# Mutating an antibody Fv against a *Perkinsela* leucine-rich repeat protein

The target is a leucine-rich repeat protein from *Perkinsela* sp. CCAP 1560/4: MLHGSVGLRTLSEPLVHLDLSINRLVGPVDLTELPRNLKTLSLWNNRIRQSVVFFGHLPPNLEYIWFHYIARTNQIGELRGTSTESVERLGEMFRGISLEHIHIE

The starting Fv, with heavy chain (HC) and light chain (LC) each numbered sequentially: VH: EVKLEESGGGLVQPGGSMKLSCVASGFKFRQYPMNWVRQSPEKGLEWVAEIMLKFSKYGTHYAESVKGRFTISRDDSKSSVYLQMNNLRPEDTGIYYCTRYDDDHRYYWGQGTLVTVSA VL: DIVLTQSPASLAVSLGQRATISCRASESVEIDGEQLLNWFQQKPGQPPKLLIYSGSNLASGVPARFSGSGSGTDFSLNIHPMEEDDIAMYFCQQLSLFSSTFGGGTKLEIK

Structure prediction before any mutation:
């Protein structure tokens, strides 16, 4: 069981799939500089407590970041950041986060 | 519109085998875990099996009552989930639903396919 | 596995009155304050339909006369006022990370 935090900004650039689900990670989570080849990131069933999660220009082939499945053991208030994607598209990518909590600045 | 369509049910003798199929449409199938749930008058609703995503190496989970006899699988290119049922018993009789419970708290069910295990 | 016990097995309620269905879990279904307990309605010839998720939240499109309450091991589904359209079977379901179980069901009828 992993615990503590993970530095997503320091991950290797060749990384395509990262499954951190079912751990005791507490964050913070920062999505502003994800590996450029990343397609999937699973964070569900952790202990993240974060009122705002920031994102930047997401990896071009990103399919999803999975925040909640089955139980909402993470407590995430909103996602806020910059993107050329629509909010609807971001809602498909940010799985488990309601559209009303996704903000493009 | 999300749509789940089961097929492959029918009559089979005890000890026999059967493979159920479920074809999905209206959503990005490869991004969702899929489940089978069965229902009989005697036992009510019973969760049967779950299959996870490719990136989780298609991890599978089974109810104790079917472990070792049933195998769930999926083909993401065909948007399909399957249930291979071996060594069938009369208590496996029921309507088999494929289901998806998504992260916006919607629970999708097919119409079900009837499996009858009888001599 | 968590065993869910529903009571009563059958219930008859007059139109306009309150129907209350109980679901008791053999161990807590709470994870980090979230109650992993759903309620379903099932009418003859149809698959189950989600009414309540996470113990007390109303599913999309479900009338406000349905409500869920409870925490830990003891949960209730309330229907008030009772309407003819509510004649159905009702099931509770718990979700765990790698499995799920259902209650035995409660048949709801008009008195």
């Amino acid at each position: 069981m992993l615990h503590g935090s993970v530095g997503l900004r320091t991950l290797s650039e060749p990384l395509v799939h990262l499954d951190l689900s079912i751990n005791r990670l507490v964050g913070p989570v920062d999505l502003t500089e994800l590996p450029r080849n990343l397609k999937t990131l699973s964070l569900w069933n952790n202990r993240i407590r974060q009122s705002v999660v920031f994102f930047g220009h997401l990896p071009p082939n990103l399919e999803y970041i999975w925040f909640h499945y089955i139980a909402r053991t993470n407590q995430i208030g909103e996602l806020r950041g910059t993107s050329t994607e629509s909010v609807e598209r971001l809602g498909e990518m940010f799985r488990g986060i309601s559209l009303e909590h996704i903000h493009i600045e | 519109e999300v749509k789940l369509e089961e097929s492959g049910g029918g009559l089979v003798q005890p000890g026999g085998s059967m493979k159920l199929s479920c074809v999905a449409s209206g959503f990005k199938f490869r991004q969702y875990p899929m489940n089978w749930v069965r229902q009989s008058p005697e036992k009510g609703l019973e969760w049967v099996a779950e299959i996870m995503l490719k990136f989780s190496k298609y991890g599978t989970h089974y109810a104790e009552s079917v472990k070792g006899r049933f195998t769930i699988s999926r083909d993401d290119s065909k948007s399909s989930v399957y249930l291979q049922m071996n060594n069938l018993r009369p208590e496996d009789t029921g309507i088999y639903y494929c289901t998806r419970y998504d992260d916006d708290h919607r629970y999708y069910w097919g119409q079900g396919t009837l499996v009858t295990v009888s001599a | 596995d968590i065993v869910l016990t529903q009571s009563p097995a059958s219930l008859a309620v007059s139109l306009g009155q309150r129907a209350t269905i109980s679901c008791r879990a053999s161990e807590s279904v709470e994870i980090d304050g979230e109650q992993l307990l759903n309620w379903f309605q099932q009418k003859p010839g149809q698959p189950p339909k989600l009414l309540i998720y996470s113990g007390s939240n109303l599913a999309s499109g479900v009338p406000a006369r349905f409500s869920g309450s409870g925490s830990g091991t003891d949960f209730s589904l309330n229907i008030h006022p009772m309407e003819e359209d509510d004649i159905a079977m009702y099931f509770c379901q718990q979700l765990s990370l790698f499995s799920s179980t259902f209650g035995g069901g409660t048949k709801l009828e008009i008195k």

All structures and changes in binding described here are computational predictions, unconfirmed by measurement.

## Trial 1: LC L95Y

With L95Y in CDR-L3, the Fv is predicted to bind worse than the starting design, which remains the baseline. Neither adopts a reliable pose, so no particular contact explains why the larger, aromatic side chain fares less well.

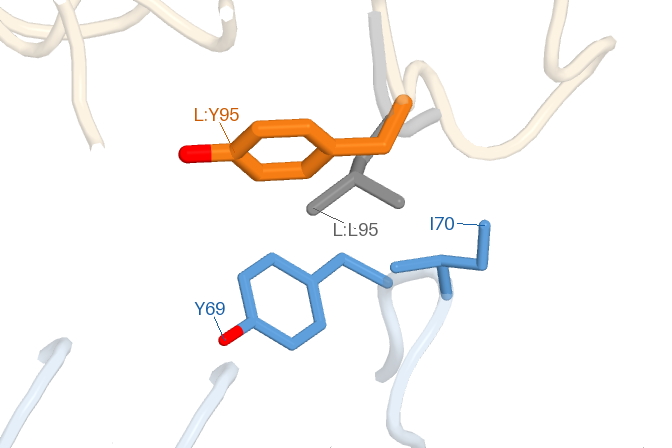
LC L95Y near target Tyr69 and Ile70, with the old binder overlaid on the new pose (old side chain gray, new orange, target residues blue). Throughout, dashed lines are the polar contacts of just the one model drawn; the text counts only contacts that most of the models share.

## Trial 2: LC S96Y

S96Y, at the next CDR-L3 position, also gives a poorer predicted binder. A bulky ring replaces a small polar side chain, but the docking remains too uncertain to reveal a cause. LC Ser96 stays.

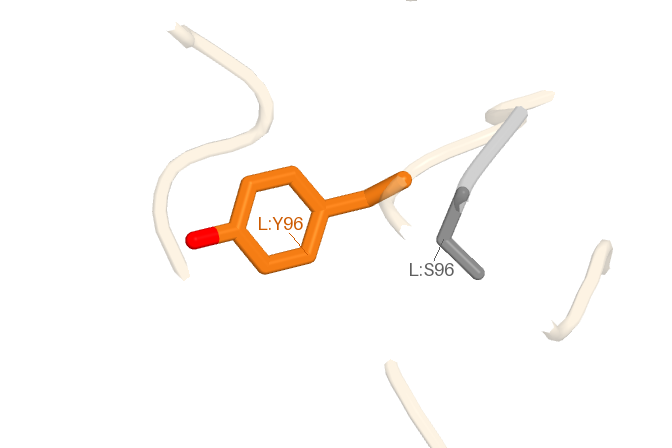
LC S96Y, with the old binder overlaid on the new pose and no target residue close enough to draw.

## Trial 3: HC L53P

The CDR-H2 mutation L53P is predicted to bind better and becomes the baseline. The Fv now takes a well-defined position, with HC Pro53 against Trp66 on a target strand. Proline restricts the backbone and fits well against aromatic faces, so it may both steady the loop and supply a compact contact.

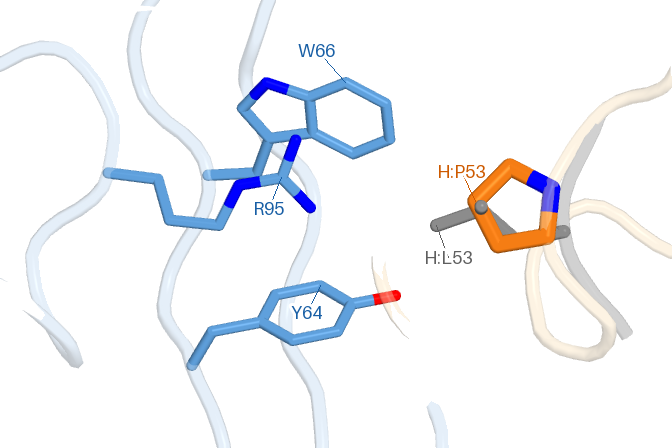
HC L53P with target Tyr64, Trp66 and Arg95.

## Trial 4: HC P33V, HC H105D and LC D32E

Together, P33V in CDR-H1, H105D in CDR-H3 and D32E in CDR-L1 make a far poorer predicted binder, and none is kept. In the baseline, HC Pro33 rests against target Trp66 and Tyr69, HC His105 grazes Arg72, and LC Asp32 forms a salt bridge with Arg47 while touching Thr73. The variant has no dependable pose, and the loss cannot be assigned to any single mutation.

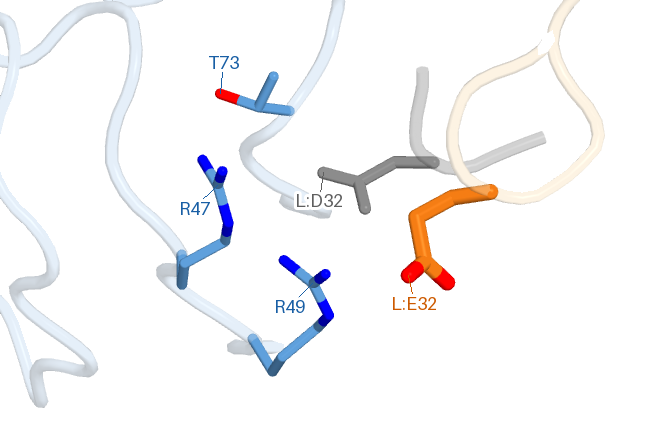
LC D32E with target Arg47, Arg49 and Thr73, the variant overlaid on the earlier design's pose.

## Trial 5: HC Y32T

Y32T in CDR-H1 is predicted to bind much worse and is discarded. HC Tyr32 lies against target Arg95, and with threonine the docking becomes uncertain. The short side chain probably cannot replace the broad surface that a ring offers an arginine.

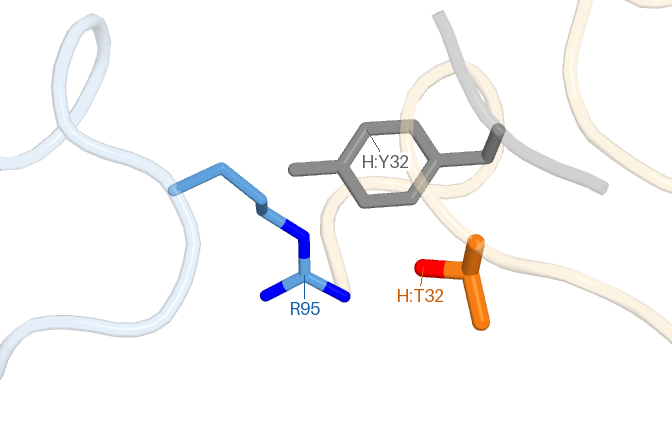
HC Y32T with target Arg95.

## Trial 6: HC M52G

M52G in CDR-H2 yields a much poorer predicted binder, so the baseline stands. HC Met52 contacts target Trp44, and no reliable pose survives its replacement. Glycine removes the hydrophobic side chain and loosens the backbone, either of which could be responsible.

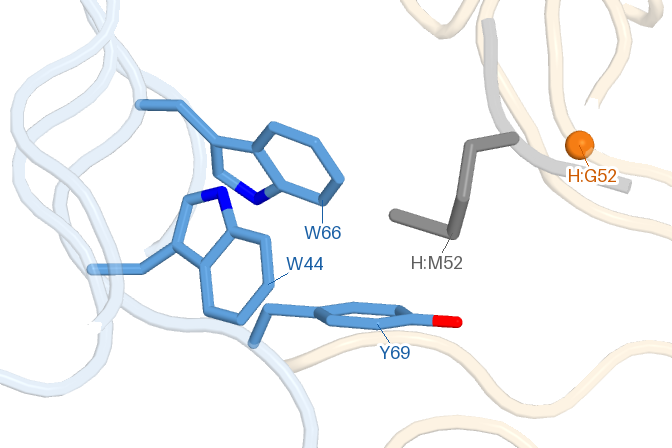
HC M52G with target Trp44, Trp66 and Tyr69.

## Trial 7: HC R30H, HC D103W and LC I31Y

Combining R30H in CDR-H1, D103W in CDR-H3 and I31Y in CDR-L1 gives a far better predicted binder, and all three enter the baseline.

HC residue 30 trades a salt bridge to target Glu63 for a hydrogen bond. HC residue 103 gives up its salt bridge to Arg95, but the tryptophan spreads across Trp66, Tyr69, Arg95 and Gly96. LC Tyr31 retains the isoleucine's contact with Ala71, reaches Thr73 and hydrogen-bonds to Asn45. Elsewhere, HC Lys57 and Tyr58 gain target Asp19 and Ile22, respectively, while HC Tyr32 leaves Arg95 and HC Met52 leaves Trp44. Broader aromatic coverage plausibly outweighs the lost ion pairs, although the mutations' separate contributions are unknown.

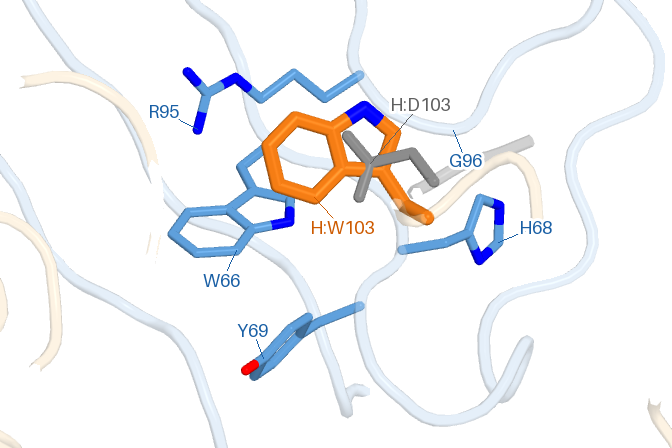
HC D103W with target Trp66, His68, Tyr69, Arg95 and Gly96.

## Trial 8: HC F55D

With F55D in CDR-H2, the Fv is predicted to bind far worse, and the baseline is unchanged. Like the phenylalanine, HC Asp55 touches target His17, and it adds Thr40 and a hydrogen bond to Tyr64. However, HC Lys57 loses Asp19, and HC Met52 shifts from Tyr69 to Trp44. Stripping water from a carboxylate may be costly, and the neighboring rearrangement may also matter.

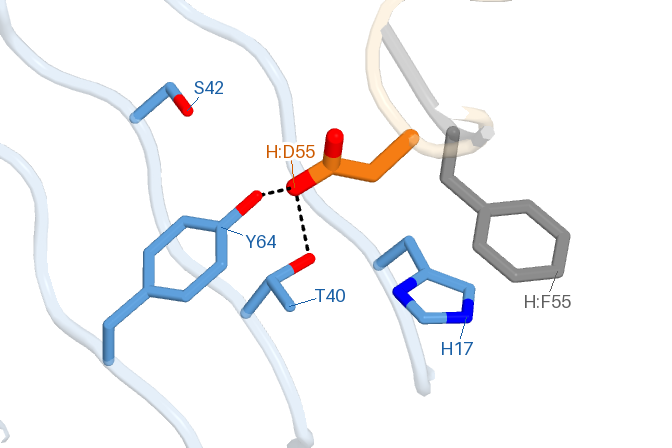
HC F55D with target His17, Thr40, Ser42 and Tyr64.

## Trial 9: HC P53F

P53F in CDR-H2 is a poorer predicted binder, so proline stays. Phenylalanine keeps the contact with target Trp66 and extends to Tyr64. HC Gln31 replaces HC His30 in bonding to Glu63, HC Tyr58 gains a hydrogen bond to Ser21, and HC Met52 loses Tyr69. Since both leucine and phenylalanine fare worse than proline, compactness or backbone restraint seems more valuable here than hydrophobic area.

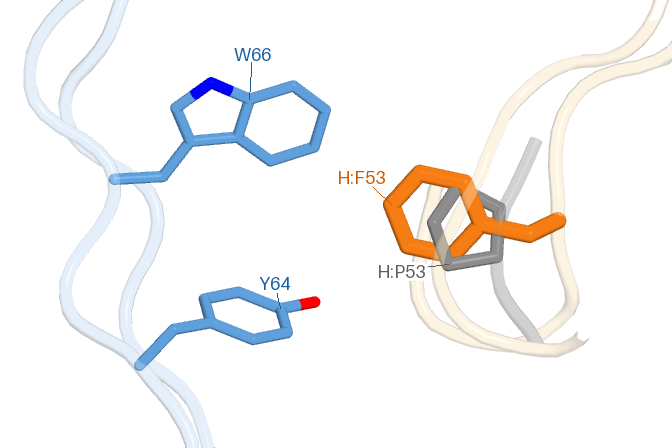
HC P53F with target Tyr64 and Trp66.

## Trial 10: HC F55L

The CDR-H2 mutation F55L is predicted to bind much worse and is dropped. Leucine touches target His17 and Thr40, but HC Pro53 loses Trp66 and HC His30 loses its hydrogen bond to Glu63. New contacts, including LC Glu34 with Arg72 and LC Leu97 with Asn45, apparently do not compensate. Because uncharged leucine fares badly too, charge alone cannot explain this position's sensitivity.

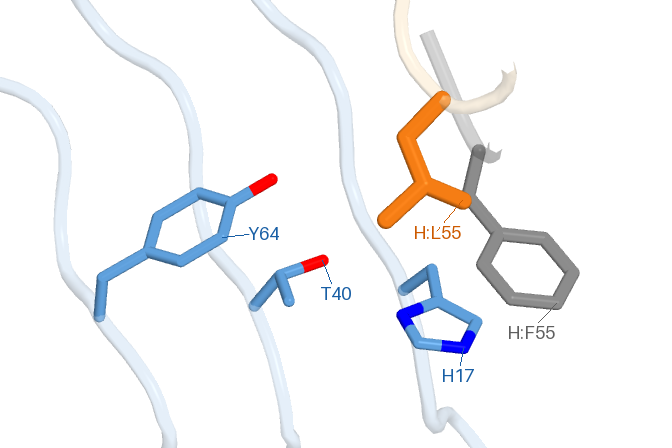
HC F55L with target His17, Thr40 and Tyr64.

## Trial 11: HC E50I

E50I in CDR-H2 produces a better predicted binder, which becomes the baseline. HC Glu50 hydrogen-bonds to target Tyr69, whereas isoleucine only brushes it. HC Gln31 gains a hydrogen bond to the Glu63 backbone and joins HC Tyr32 against Arg95. Meanwhile, HC Trp103 loses Trp66 and Arg95, and LC Leu36 loses Ile70. The benefit may come from removing a charge beside an aromatic surface, or from the closer fit of CDR-H1.

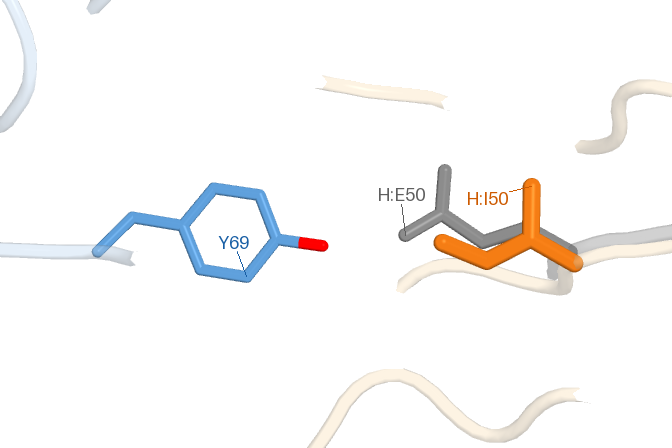
HC E50I with target Tyr69.

## Trial 12: HC M52W

M52W in CDR-H2 is predicted to bind far worse and is not retained. HC Met52 now lies against target Tyr69, and tryptophan leaves the Fv without a credible pose. Taken with the glycine result, this suggests a space that needs filling but cannot accept a large, rigid ring.

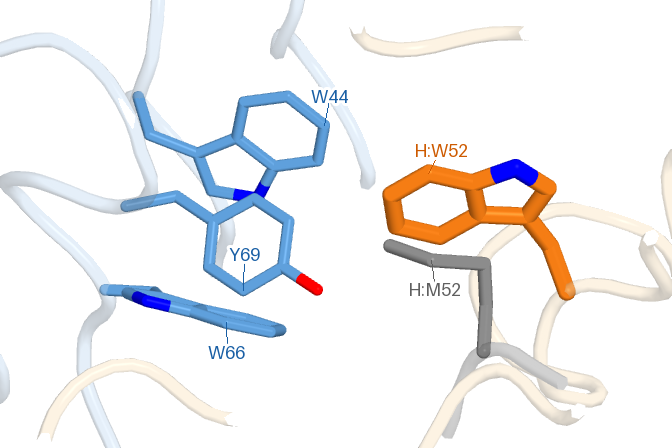
HC M52W with target Trp44, Trp66 and Tyr69.

## Trial 13: HC Y58S

Y58S in CDR-H2 is predicted to bind about as well as the baseline, which is kept. HC Tyr58 hydrogen-bonds to the side chain and backbone of target Ser21 and contacts Ile22 and Trp44, while serine merely skims Ile22. LC Leu97 also loses Tyr69 and Ile70, and HC Tyr32 loses Arg95. New links from HC Lys57 to the Ser21 backbone and from HC Trp103 to Arg95 may offset these losses.

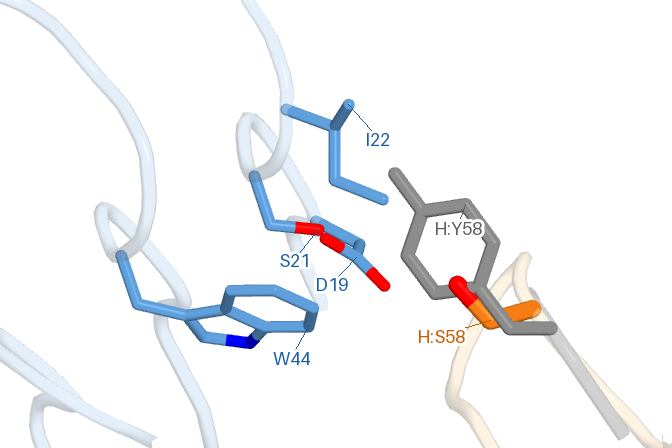
HC Y58S with target Asp19, Ser21, Ile22 and Trp44.

## Trial 14: HC Y58R

At the same position, Y58R leaves predicted binding essentially unchanged, and tyrosine again stays. Arginine preserves the interactions with target Ser21 and Ile22, but not Trp44. HC Ser56 gains a hydrogen bond to Asp19, while those from HC Gln31 to Glu63 and LC Leu97 to Tyr69 disappear. Tolerance of such different side chains suggests that tyrosine's contacts here are dispensable.

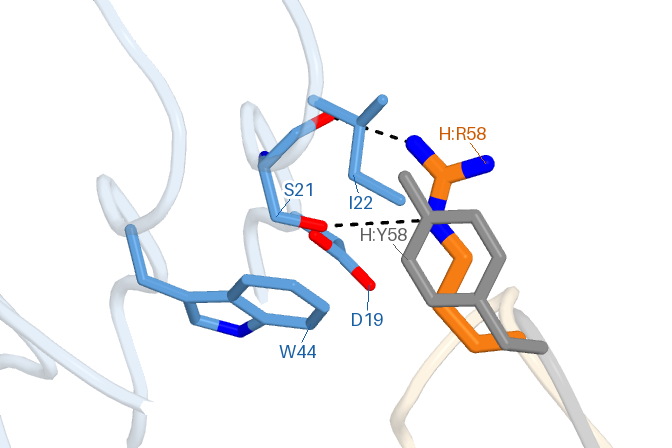
HC Y58R with target Asp19, Ser21, Ile22 and Trp44.

## Trial 15: HC Y101D

The CDR-H3 mutation Y101D makes a much poorer predicted binder and is set aside. HC Tyr101 covers target Ile70, whereas aspartate instead touches and hydrogen-bonds to Tyr69. HC Trp103 and LC Leu36 recover earlier contacts, but CDR-H1 loses its salt bridge to Glu92, its hydrogen bond to the Glu63 backbone and the Tyr32 contact with Arg95. As at HC position 50, a carboxylate beside Tyr69 appears unfavorable despite its hydrogen bond.

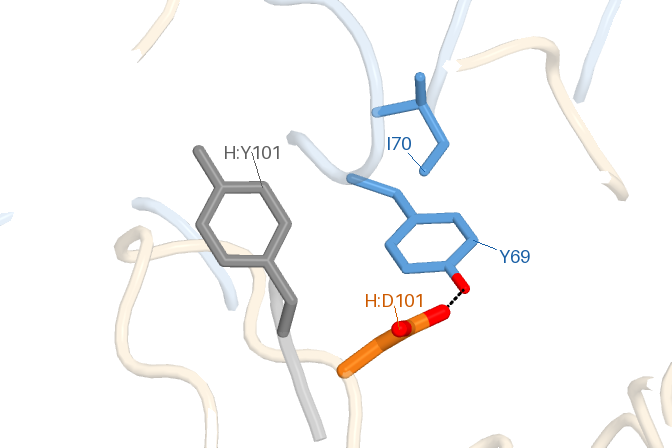
HC Y101D with target Tyr69 and Ile70.

## Trial 16: HC F55P

With F55P in CDR-H2, predicted binding is about the same, and the baseline holds. Proline keeps target His17 and adds Thr40. HC Gln31 exchanges its hydrogen bond to Glu63 for one to Arg95, HC Ser56 gains Asp19, HC Trp103 regains Trp66, and HC Lys28 loses its salt bridge to Glu92. Leucine touches the same residues as proline yet fares far worse, so direct contacts do not explain the difference. Loop shape may.

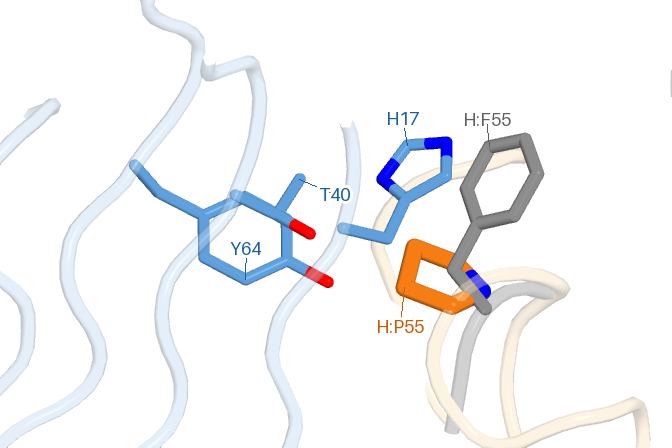
HC F55P with target His17, Thr40 and Tyr64.

## The final design and the target's preferences

The best design comes from trial 11 and carries HC R30H, E50I, L53P and D103W with LC I31Y. It has a confidently modelled interface and is predicted to bind far better than the start.

Its sequence is: VH: EVKLEESGGGLVQPGGSMKLSCVASGFKFHQYPMNWVRQSPEKGLEWVAIIMPKFSKYGTHYAESVKGRFTISRDDSKSSVYLQMNNLRPEDTGIYYCTRYDWDHRYYWGQGTLVTVSA VL: DIVLTQSPASLAVSLGQRATISCRASESVEYDGEQLLNWFQQKPGQPPKLLIYSGSNLASGVPARFSGSGSGTDFSLNIHPMEEDDIAMYFCQQLSLFSSTFGGGTKLEIK

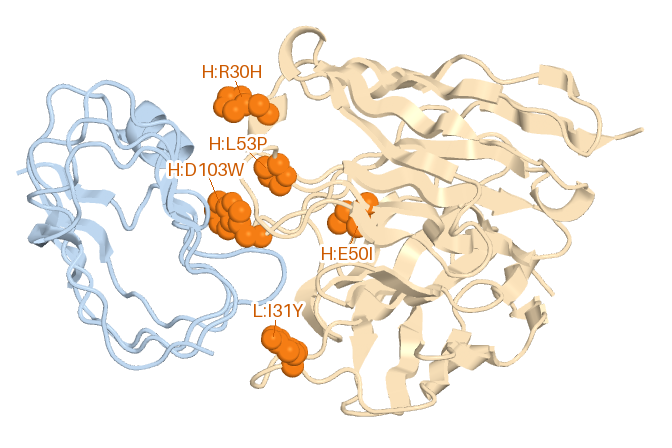
The final complex, with the target pale blue, the binder pale orange and side chains that differ from the start as orange spheres.

The predictions favor nonpolar and aromatic side chains around target Trp66, Tyr69 and Ile70: compact proline at HC 53, flexible methionine at HC 52, isoleucine at HC 50 and tyrosine at HC 101. HC Pro33 also sits here, and LC Leu97 and Phe98 cover Ile22 and Trp44, though none is tested alone. HC Trp103 spans the target loops at His68, Tyr69, Arg72, Gly96 and Ile97, while LC Tyr31 meets Asn45, Ala71 and Thr73. Their benefit is predicted only jointly with HC His30.

Target Arg95 appears to favor a ring at HC 32, supported by HC Gln31 and a salt bridge from HC Asp102. Near His17, HC 55 accepts phenylalanine or proline, while HC 58 tolerates tyrosine, serine or arginine.

The predictions argue against acidic side chains at HC 50, 55 and 101, leucine at HC 53 or 55, phenylalanine at HC 53, size extremes at HC 52, and, less certainly, tyrosine at LC 95 or 96. They favor a close, undisturbed fit around the target's aromatic residues over an added hydrogen bond.